Mutation trials on a nanobody directed at a HicA family toxin

The target is a type II toxin-antitoxin system HicA family toxin from Dehalococcoidia, possibly a single domain of it: MTDERLIRKFLNDKTHITIDDCDRILASCGYYLKKSSGSHRGYHHKGFQPITIVQSKKTKYVKIPYVNRIIKNLRLEE

The starting binder is a 113-residue nanobody (VHH): DVQLQASGGGSVQAGGSLRLSCVASQNISNFLQMGWYRQVPGSQRERVALISETLIFRAGSVEGRFTISRDNAKNSIYLQMNNLKPEDSAVYYCRAASDTPYWGQGTQVTVSS

Computed backbone of the complex, before any changes:
Amino acid sequence: MTDERLIRKFLNDKTHITIDDCDRILASCGYYLKKSSGSHRGYHHKGFQPITIVQSKKTKYVKIPYVNRIIKNLRLEE
Amino acid sequence: DVQLQASGGGSVQAGGSLRLSCVASQNISNFLQMGWYRQVPGSQRERVALISETLIFRAGSVEGRFTISRDNAKNSIYLQMNNLKPEDSAVYYCRAASDTPYWGQGTQVTVSS
Repeated sequence: MTDERLIRKFLNDKTHITIDDCDRILASCGYYLKKSSGSHRGYHHKGFQPITIVQSKKTKYVKIPYVNRIIKNLRLEE
Repeated sequence: DVQLQASGGGSVQAGGSLRLSCVASQNISNFLQMGWYRQVPGSQRERVALISETLIFRAGSVEGRFTISRDNAKNSIYLQMNNLKPEDSAVYYCRAASDTPYWGQGTQVTVSS
């Protein structure tokens, strides 16, 4: 998936964002996955606030509030 | 006290090329993202291209014709504009974002048919 398509997916298809989508977009913006306990997945970037999402065993999709936090923190809407 | 200096604008005929440069006053790895925007008088600024660490986004209207790149050693980003069209004529602004956006003063691009 191209970067343009990934950004459009986050903005326009928020119910179908996977953990892999989050890993990819956050890594492309300089965040790295820092190991977290339980179902929590934490991403860090020096000089910026960490971003945490919850990984569910019941669905491959990340819940919309976490998707919106990524959009806001990466300033994908400008 | 972030300063962005954009340059490389000018006049070209349709089908021509220009390369824009934007130099930042600090290490560009300190920004979450940088990008190019353009504005025609009487219209809102529109996003042309973004670049973060490895993430690249380009507006659909410039996909395949424009290429954004960065050079951390020179604290710079670039916009290579190929196959220019009259509708690409605008003032082009460099933007850098961290906790707040910073803007350069812009460089004029004029494409004549």

Numbering runs sequentially along each chain, without an antibody scheme. The site spans the target's N-terminal region (Asp3, Glu4, Ile7, Arg8), a helix end (Ser28, Cys29), a loop bearing Phe48 and the C-terminal stretch from Leu74 to Glu78. The binder's CDR2 covers the first two regions, while CDR1, CDR3 and framework residues meet the others. All structures and binding effects below are computed, and none is measured in a laboratory. Each trial modifies the working design, meaning the best design up to that point.

Trial 1. L32F replaces a CDR1 leucine that rests against target Phe48 and Leu74. Given L32F, the variant is expected to fall short of the working design in binding. No reliable bound structure emerges, so the new contacts are unknown. A rigid ring may fit this hydrophobic patch less well than leucine. Leu32 stays.

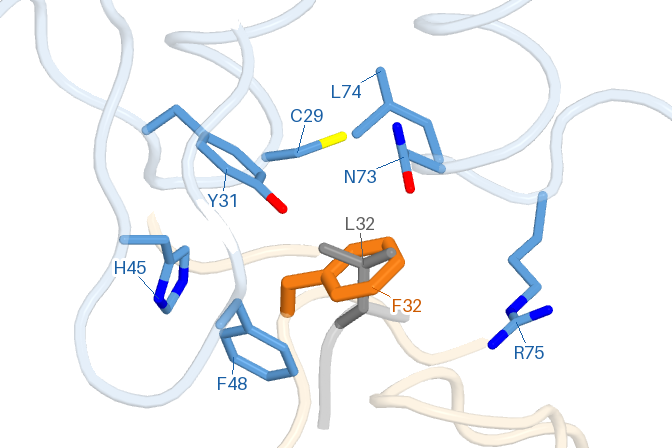
L32F near target Phe48 and Leu74, with the old side chain in gray, the new one in orange and target residues in blue. These views use one predicted model apiece and draw its polar contacts as dashes; some don't hold up in repeat predictions, and the text doesn't count them.

Trial 2. L32N changes the same leucine, again beside target Phe48 and Leu74. After L32N, the binder is predicted to bind far more loosely. Its placement on the target is uncertain. Asparagine is close to leucine in size, which suggests that a polar amide is a poor substitute among these nonpolar neighbours. The mutation is dropped.

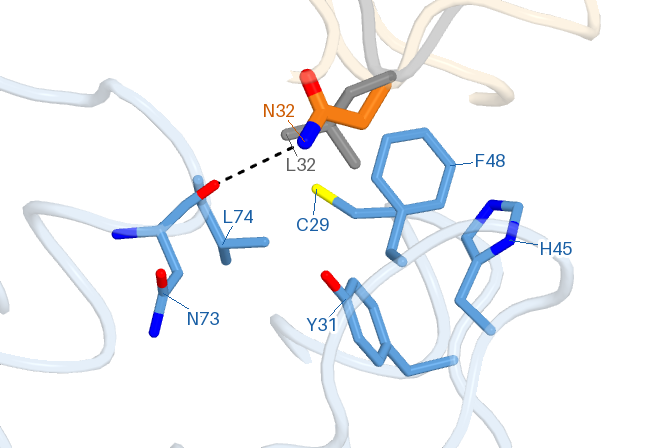
L32N with target Cys29, Phe48 and Leu74.

Trial 3. R58N alters a CDR2 arginine that holds target Glu4 through a salt bridge and a backbone hydrogen bond. The mutant is classified as roughly neutral for predicted affinity. Asn58 keeps the backbone bond and loses the salt bridge, so the charge pair apparently adds little, as is common near solvent. The working design retains Arg58.

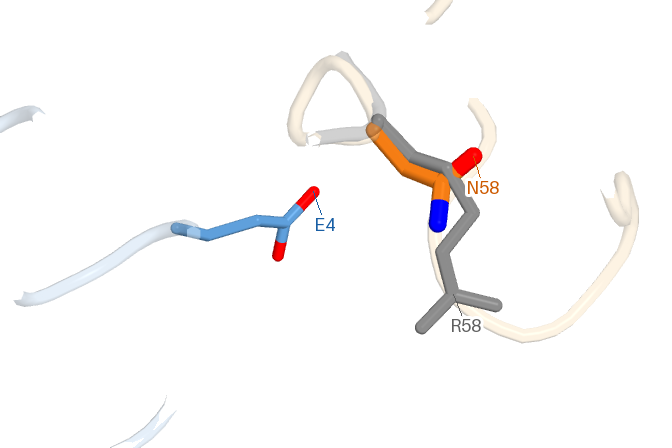
R58N beside target Glu4.

Trial 4. Q33N and D99Q are made together. Gln33 in CDR1 hydrogen-bonds to the backbone of target Leu74, and the backbone of Asp99 in CDR3 bonds to target Arg75. Given both mutations, the variant is expected to surpass the working design in binding. Asn33 and Gln99 preserve those bonds, and Gln99 also bonds to the target's Gly47 backbone and lies against Phe48. Binder Arg58 and Ala97 gain packing against target Glu4 and Arg75, respectively. The longer, neutral glutamine may reach the Phe48 loop better, but neither mutation is tested alone. Both are carried forward.

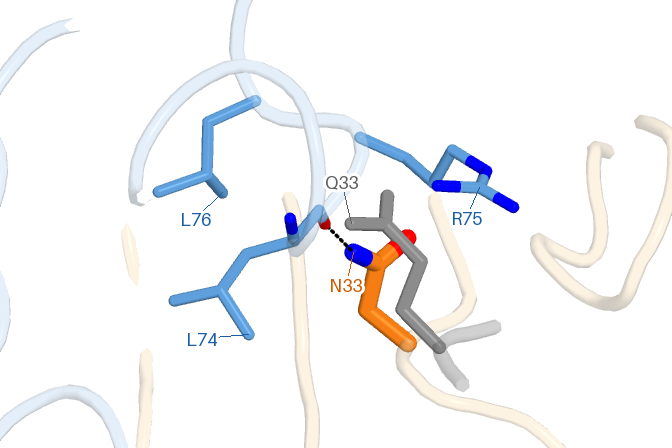
Q33N with target Leu74, Arg75 and Leu76.

Trial 5. L32Y acts on binder Leu32, now in contact with target Tyr31, Phe48 and Arg75. After L32Y, the binder is predicted to bind much more loosely. The complex cannot be modelled with confidence. Tyrosine brings both a ring and a polar group, plausibly combining the drawbacks of phenylalanine and asparagine. It is not kept.

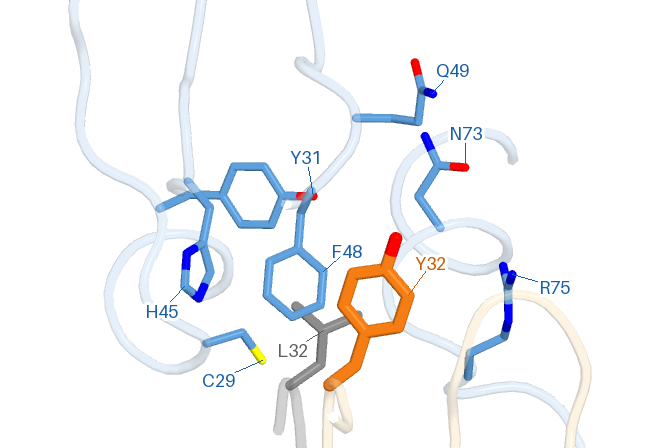
L32Y among target Tyr31, Phe48 and Arg75.

Trial 6. R95D reverses the charge of a CDR3 residue that only grazes target Arg75. The mutant is classified as affinity-reducing in the prediction. Asp95 forms a salt bridge with Arg75, and binder Arg47 gains a bond to the target's Glu77 backbone, but binder Thr54 loses its main-chain bond to target Ser28. The new charge pair may not offset that loss, or the cost of an acid near target Glu78. Arg95 remains.

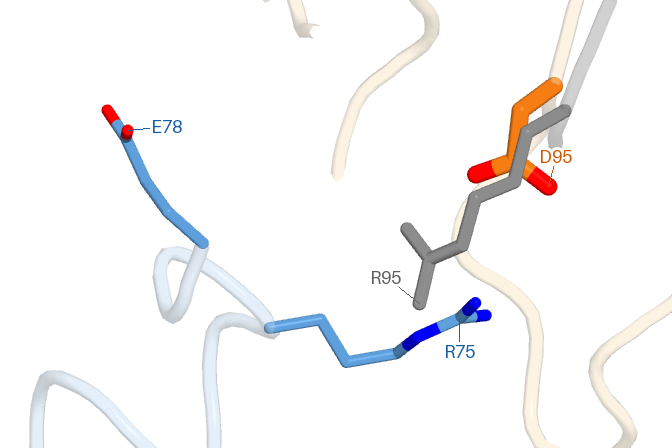
R95D with target Arg75 and Glu78.

Trial 7. L50Y and R58F both lie in CDR2. Leu50 lightly touches target Leu76, while Arg58 bonds through its backbone to target Glu4 and Arg8 and also packs and pairs with Glu4. Given these mutations, the variant is expected to bind less well than the working design. Tyr50 bonds to the target's Leu74 backbone, but Phe58 only brushes Glu4, and binder Phe57 leaves target Arg8. Losing the salt bridge is tolerated in trial 3, so the wider loosening of the loop, or bulk at position 50, may be responsible. The two effects cannot be separated, and neither mutation is kept.

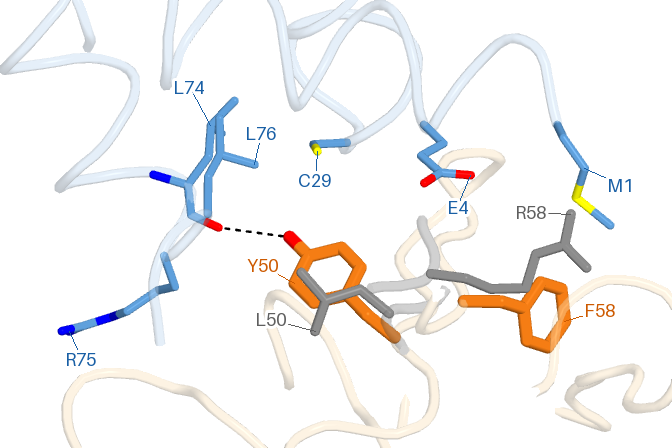
L50Y and R58F with target Glu4, Leu74 and Leu76.

Trial 8. T54F replaces a CDR2 threonine whose main chain bonds to that of target Ser28. After T54F, the binder is predicted to bind more loosely. Phe54 leans on Ser28, and binder Arg95 gains a bond to the target's Arg75 backbone. However, binder Ser52, Glu53 and Ile56 lose contacts with target Cys29, Ser28 and Asp3, respectively. The large side chain probably displaces a closely fitted loop. Thr54 is retained.

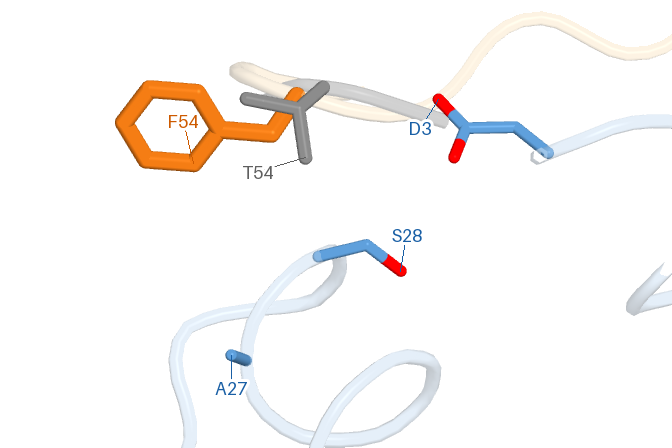
T54F with target Asp3, Ala27 and Ser28.

Trial 9. P101G changes a CDR3 proline that has no persistent contact with the target. The predicted classification is affinity-neutral. Gly101 also stays clear, and binder Arg58 loses its packing against target Glu4. The proline's rigidity seems to matter little to this interface. The working design is unchanged.

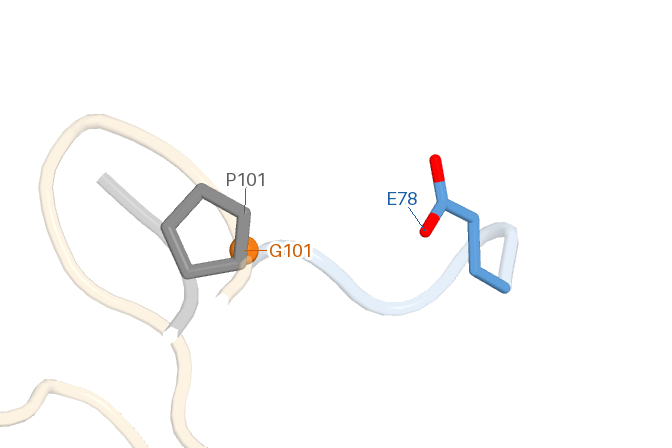
P101G shown with target Glu78.

Trial 10. S52E replaces a CDR2 serine that sits against target Cys29. Given S52E, the variant is expected to fall far short of the working design in binding. No dependable binding geometry is obtained. A longer, charged side chain may find neither room nor a partner at this helix end. Ser52 stays.

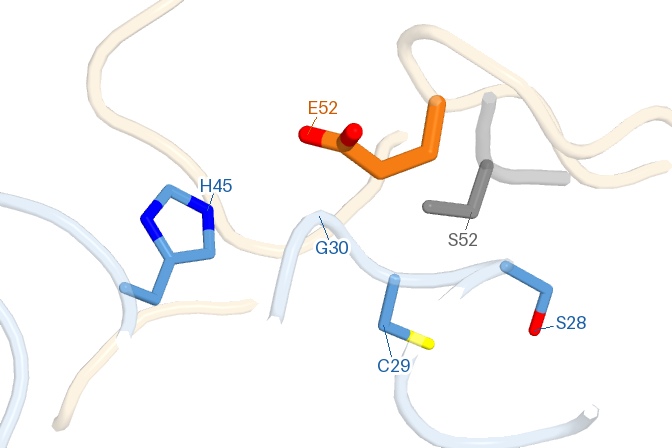
S52E near target Ser28, Cys29 and Gly30.

Trial 11. I56S alters a CDR2 isoleucine whose backbone bonds to target Asp3. After I56S, the binder is predicted to bind much more tightly. Ser56 itself only skims target Asp3, Glu4 and Ile7, but its surroundings shift. Binder Leu32 and Leu50 gain packing against target Cys29 and Leu76, respectively, and Ser52 trades its Cys29 contact for a hydrogen bond to target Ser28. Binder Glu63 no longer sits near the like-charged target Glu4, although Thr54 loses its main-chain bond to Ser28. Removing a β-branched side chain may let the loop settle more favorably. I56S joins the working design.

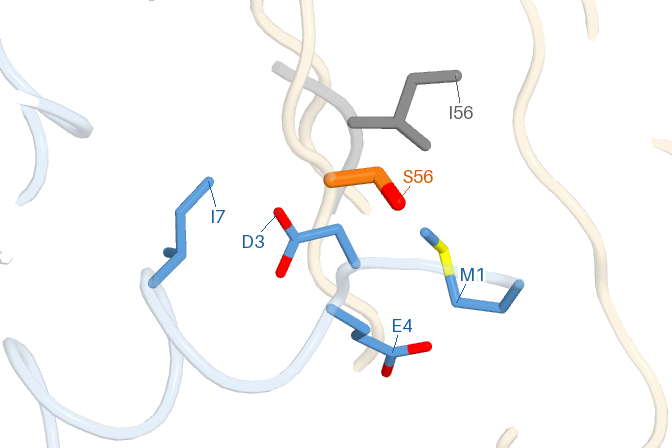
I56S with target Asp3, Glu4 and Ile7.

Trial 12. S56Y replaces the new serine, which lightly contacts target Asp3, Glu4 and Ile7. The mutant is classified as about neutral in predicted affinity. Tyr56 lies along target Thr2, Asp3 and Glu4, bonding to the Asp3 main chain and to Glu4. Binder Glu53 and Thr54 gain bonds to target Ser28, while Leu32 and Arg47 lose packing on target Cys29 and Glu78, respectively. Gains and losses may cancel, and small size alone cannot explain serine's advantage over isoleucine. Ser56 is kept.

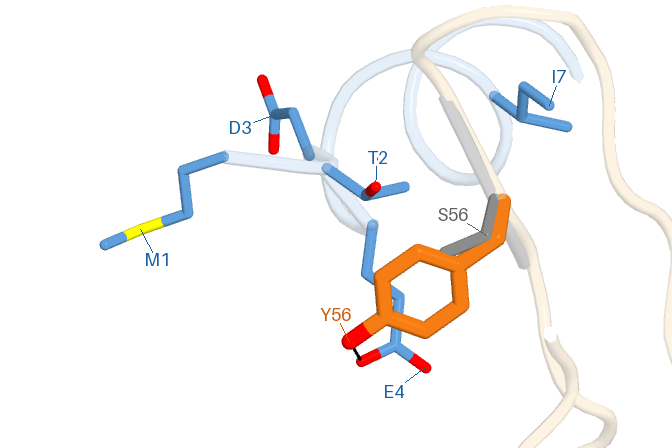
S56Y with target Thr2, Asp3 and Glu4.

Trial 13. T54R changes binder Thr54, now only in slight contact with target Asp3 and Ser28. Given T54R, the variant is expected to bind less well than the working design. Arg54 brushes target Asp3, Ala27 and Ser28 without forming a salt bridge. Binder Ser52 gains a bond to the Ser28 backbone, and Arg47 loses packing against target Glu78. As with phenylalanine, a large side chain seems ill suited to this part of the loop. The mutation is discarded.

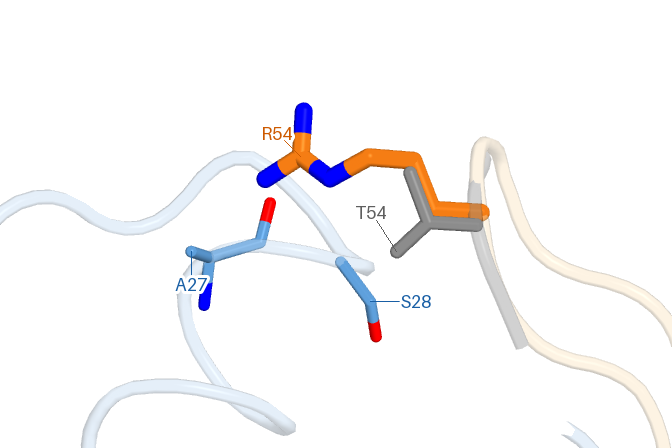
T54R beside target Ala27 and Ser28.

Trial 14. S56F again replaces the serine that skims target Asp3, Glu4 and Ile7. After S56F, the binder is predicted to bind about as before. Phe56 reproduces tyrosine's packing and its main-chain bond to Asp3. Binder Thr54 gains bonds to target Asp3 and Ser28, while Leu32 leaves target Cys29. Serine, tyrosine and phenylalanine all lack β-branching, which may be why they fare alike. Ser56 remains.

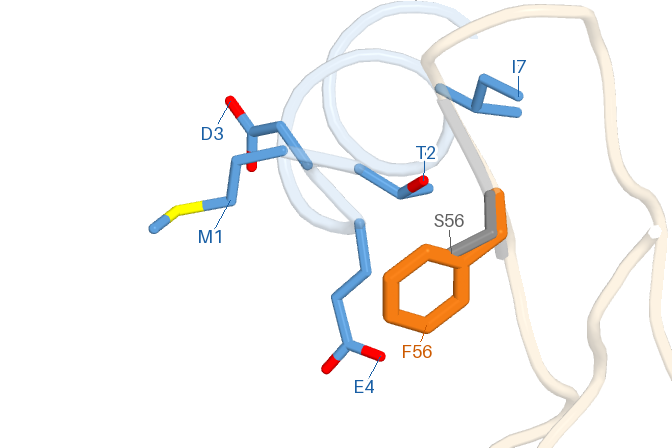
S56F with target Thr2, Asp3 and Glu4.

Trial 15. Q99W replaces the CDR3 glutamine that bonds to the target's Gly47 backbone, rests on Phe48 and bonds through its own backbone to Arg75. The computed classification is affinity-neutral. Trp99 keeps these interactions, and binder Leu32 exchanges target Cys29 for Arg75. The indole can donate a hydrogen bond as the amide does, and its extra surface apparently adds little. Gln99 is retained.

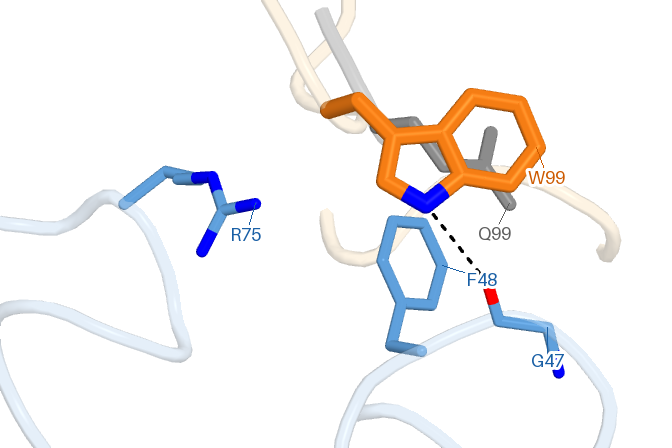
Q99W with target Gly47, Phe48 and Arg75.

Trial 16. L32F is made in the current working design, where Leu32 contacts target Cys29, Phe48 and Leu74. Given L32F, the variant is expected to fall far short of the working design in binding. Phe32 keeps those neighbours and adds target Tyr31, His45 and Asn73. Binder Pro101 meets target Arg75, and Arg47 loses packing on target Glu78. The broader contact does not itself explain the result, though it may reflect crowding. Leu32 stays.

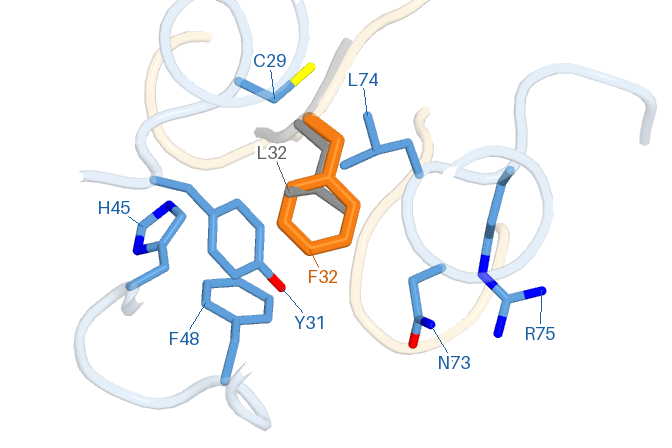
L32F among target Cys29, Tyr31, His45, Phe48, Asn73 and Leu74.

Trial 17. F57D replaces a CDR2 phenylalanine lying against target Ile7, Arg8 and Leu11. After F57D, the binder is predicted to bind more tightly. Asp57 still contacts Ile7 and forms a salt bridge with Arg8. Binder Leu32, Ile51 and Glu53 gain contacts with target Arg75, Thr2 and Ser28, respectively. Lost contacts include those of binder Leu32 with Cys29, Arg47 with Glu78 and Gln99 with Arg75. Complementing the charge of Arg8 probably serves this helix face better than covering it with a ring. F57D is carried forward.

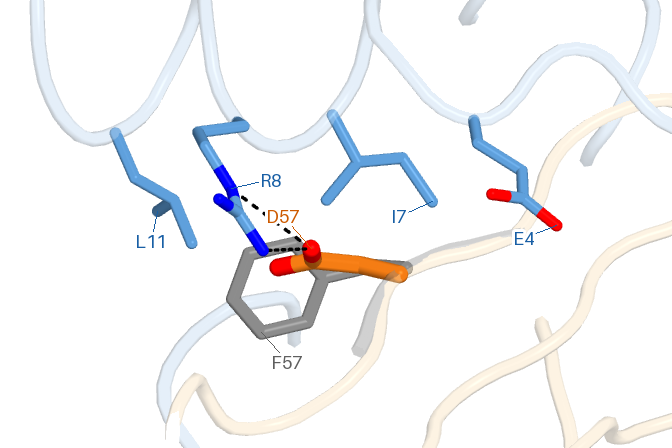
F57D with target Ile7, Arg8 and Leu11.

Trial 18. R95K changes binder Arg95, which now packs against target Glu78 and forms a salt bridge with it. The mutant is classified as roughly neutral for predicted affinity. Lys95 preserves the salt bridge, while binder Arg47 loses a bond to the Glu78 backbone. Together with R95D, this suggests that positive charge matters more here than side-chain shape. Arg95 is kept.

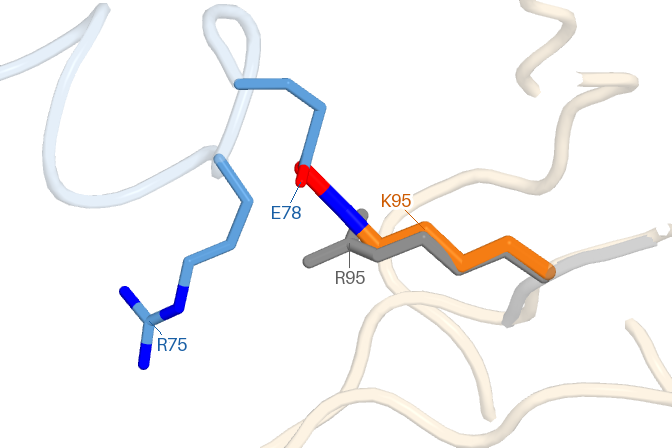
R95K with target Arg75 and Glu78.

The best design overall carries Q33N, I56S, F57D and D99Q. Its interface is modelled with confidence, and it is predicted to bind far better than the starting nanobody.

Final sequence: DVQLQASGGGSVQAGGSLRLSCVASQNISNFLNMGWYRQVPGSQRERVALISETLSDRAGSVEGRFTISRDNAKNSIYLQMNNLKPEDSAVYYCRAASQTPYWGQGTQVTVSS

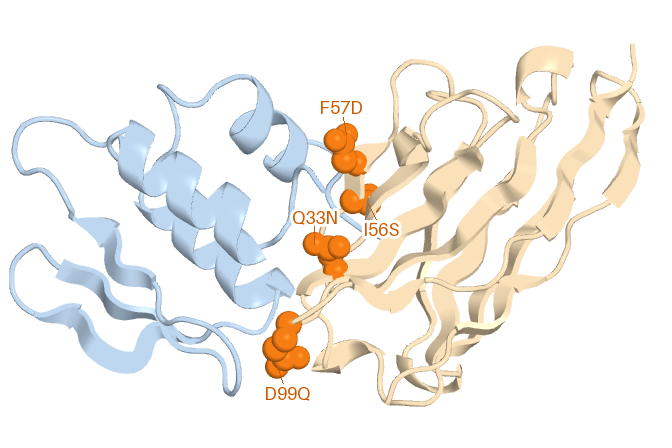
The final complex, with the target in pale blue, the binder in pale orange and side chains that differ from the start as orange spheres.

The predictions favor a binder whose CDR2 fits closely between the target's N-terminal region and Ser28. Binder Ser52 to Leu55 hydrogen-bond to Ser28, and Leu55, never varied, packs against target Leu6, Ile7 and Ile25. Small polar residues suit positions 52 and 54, while serine or an aromatic residue is preferred to isoleucine at 56. Aspartate at 57 complements target Arg8, which also pairs with binder Glu63, whereas the Arg58 salt bridge appears dispensable.

Across the rest of the site, the predictions favor leucine at binder position 32 against target Phe48 and Leu74, and a positive charge at 95 facing target Glu78, beside the framework contacts of Tyr37 and Arg47. Asn33 and Gln99, favored as a pair, bond to the target backbone, and tryptophan serves about as well at 99. The predictions disfavor aromatic residues or asparagine at 32, glutamate at 52, large side chains at 54, aspartate at 95, and Tyr50 combined with Phe58.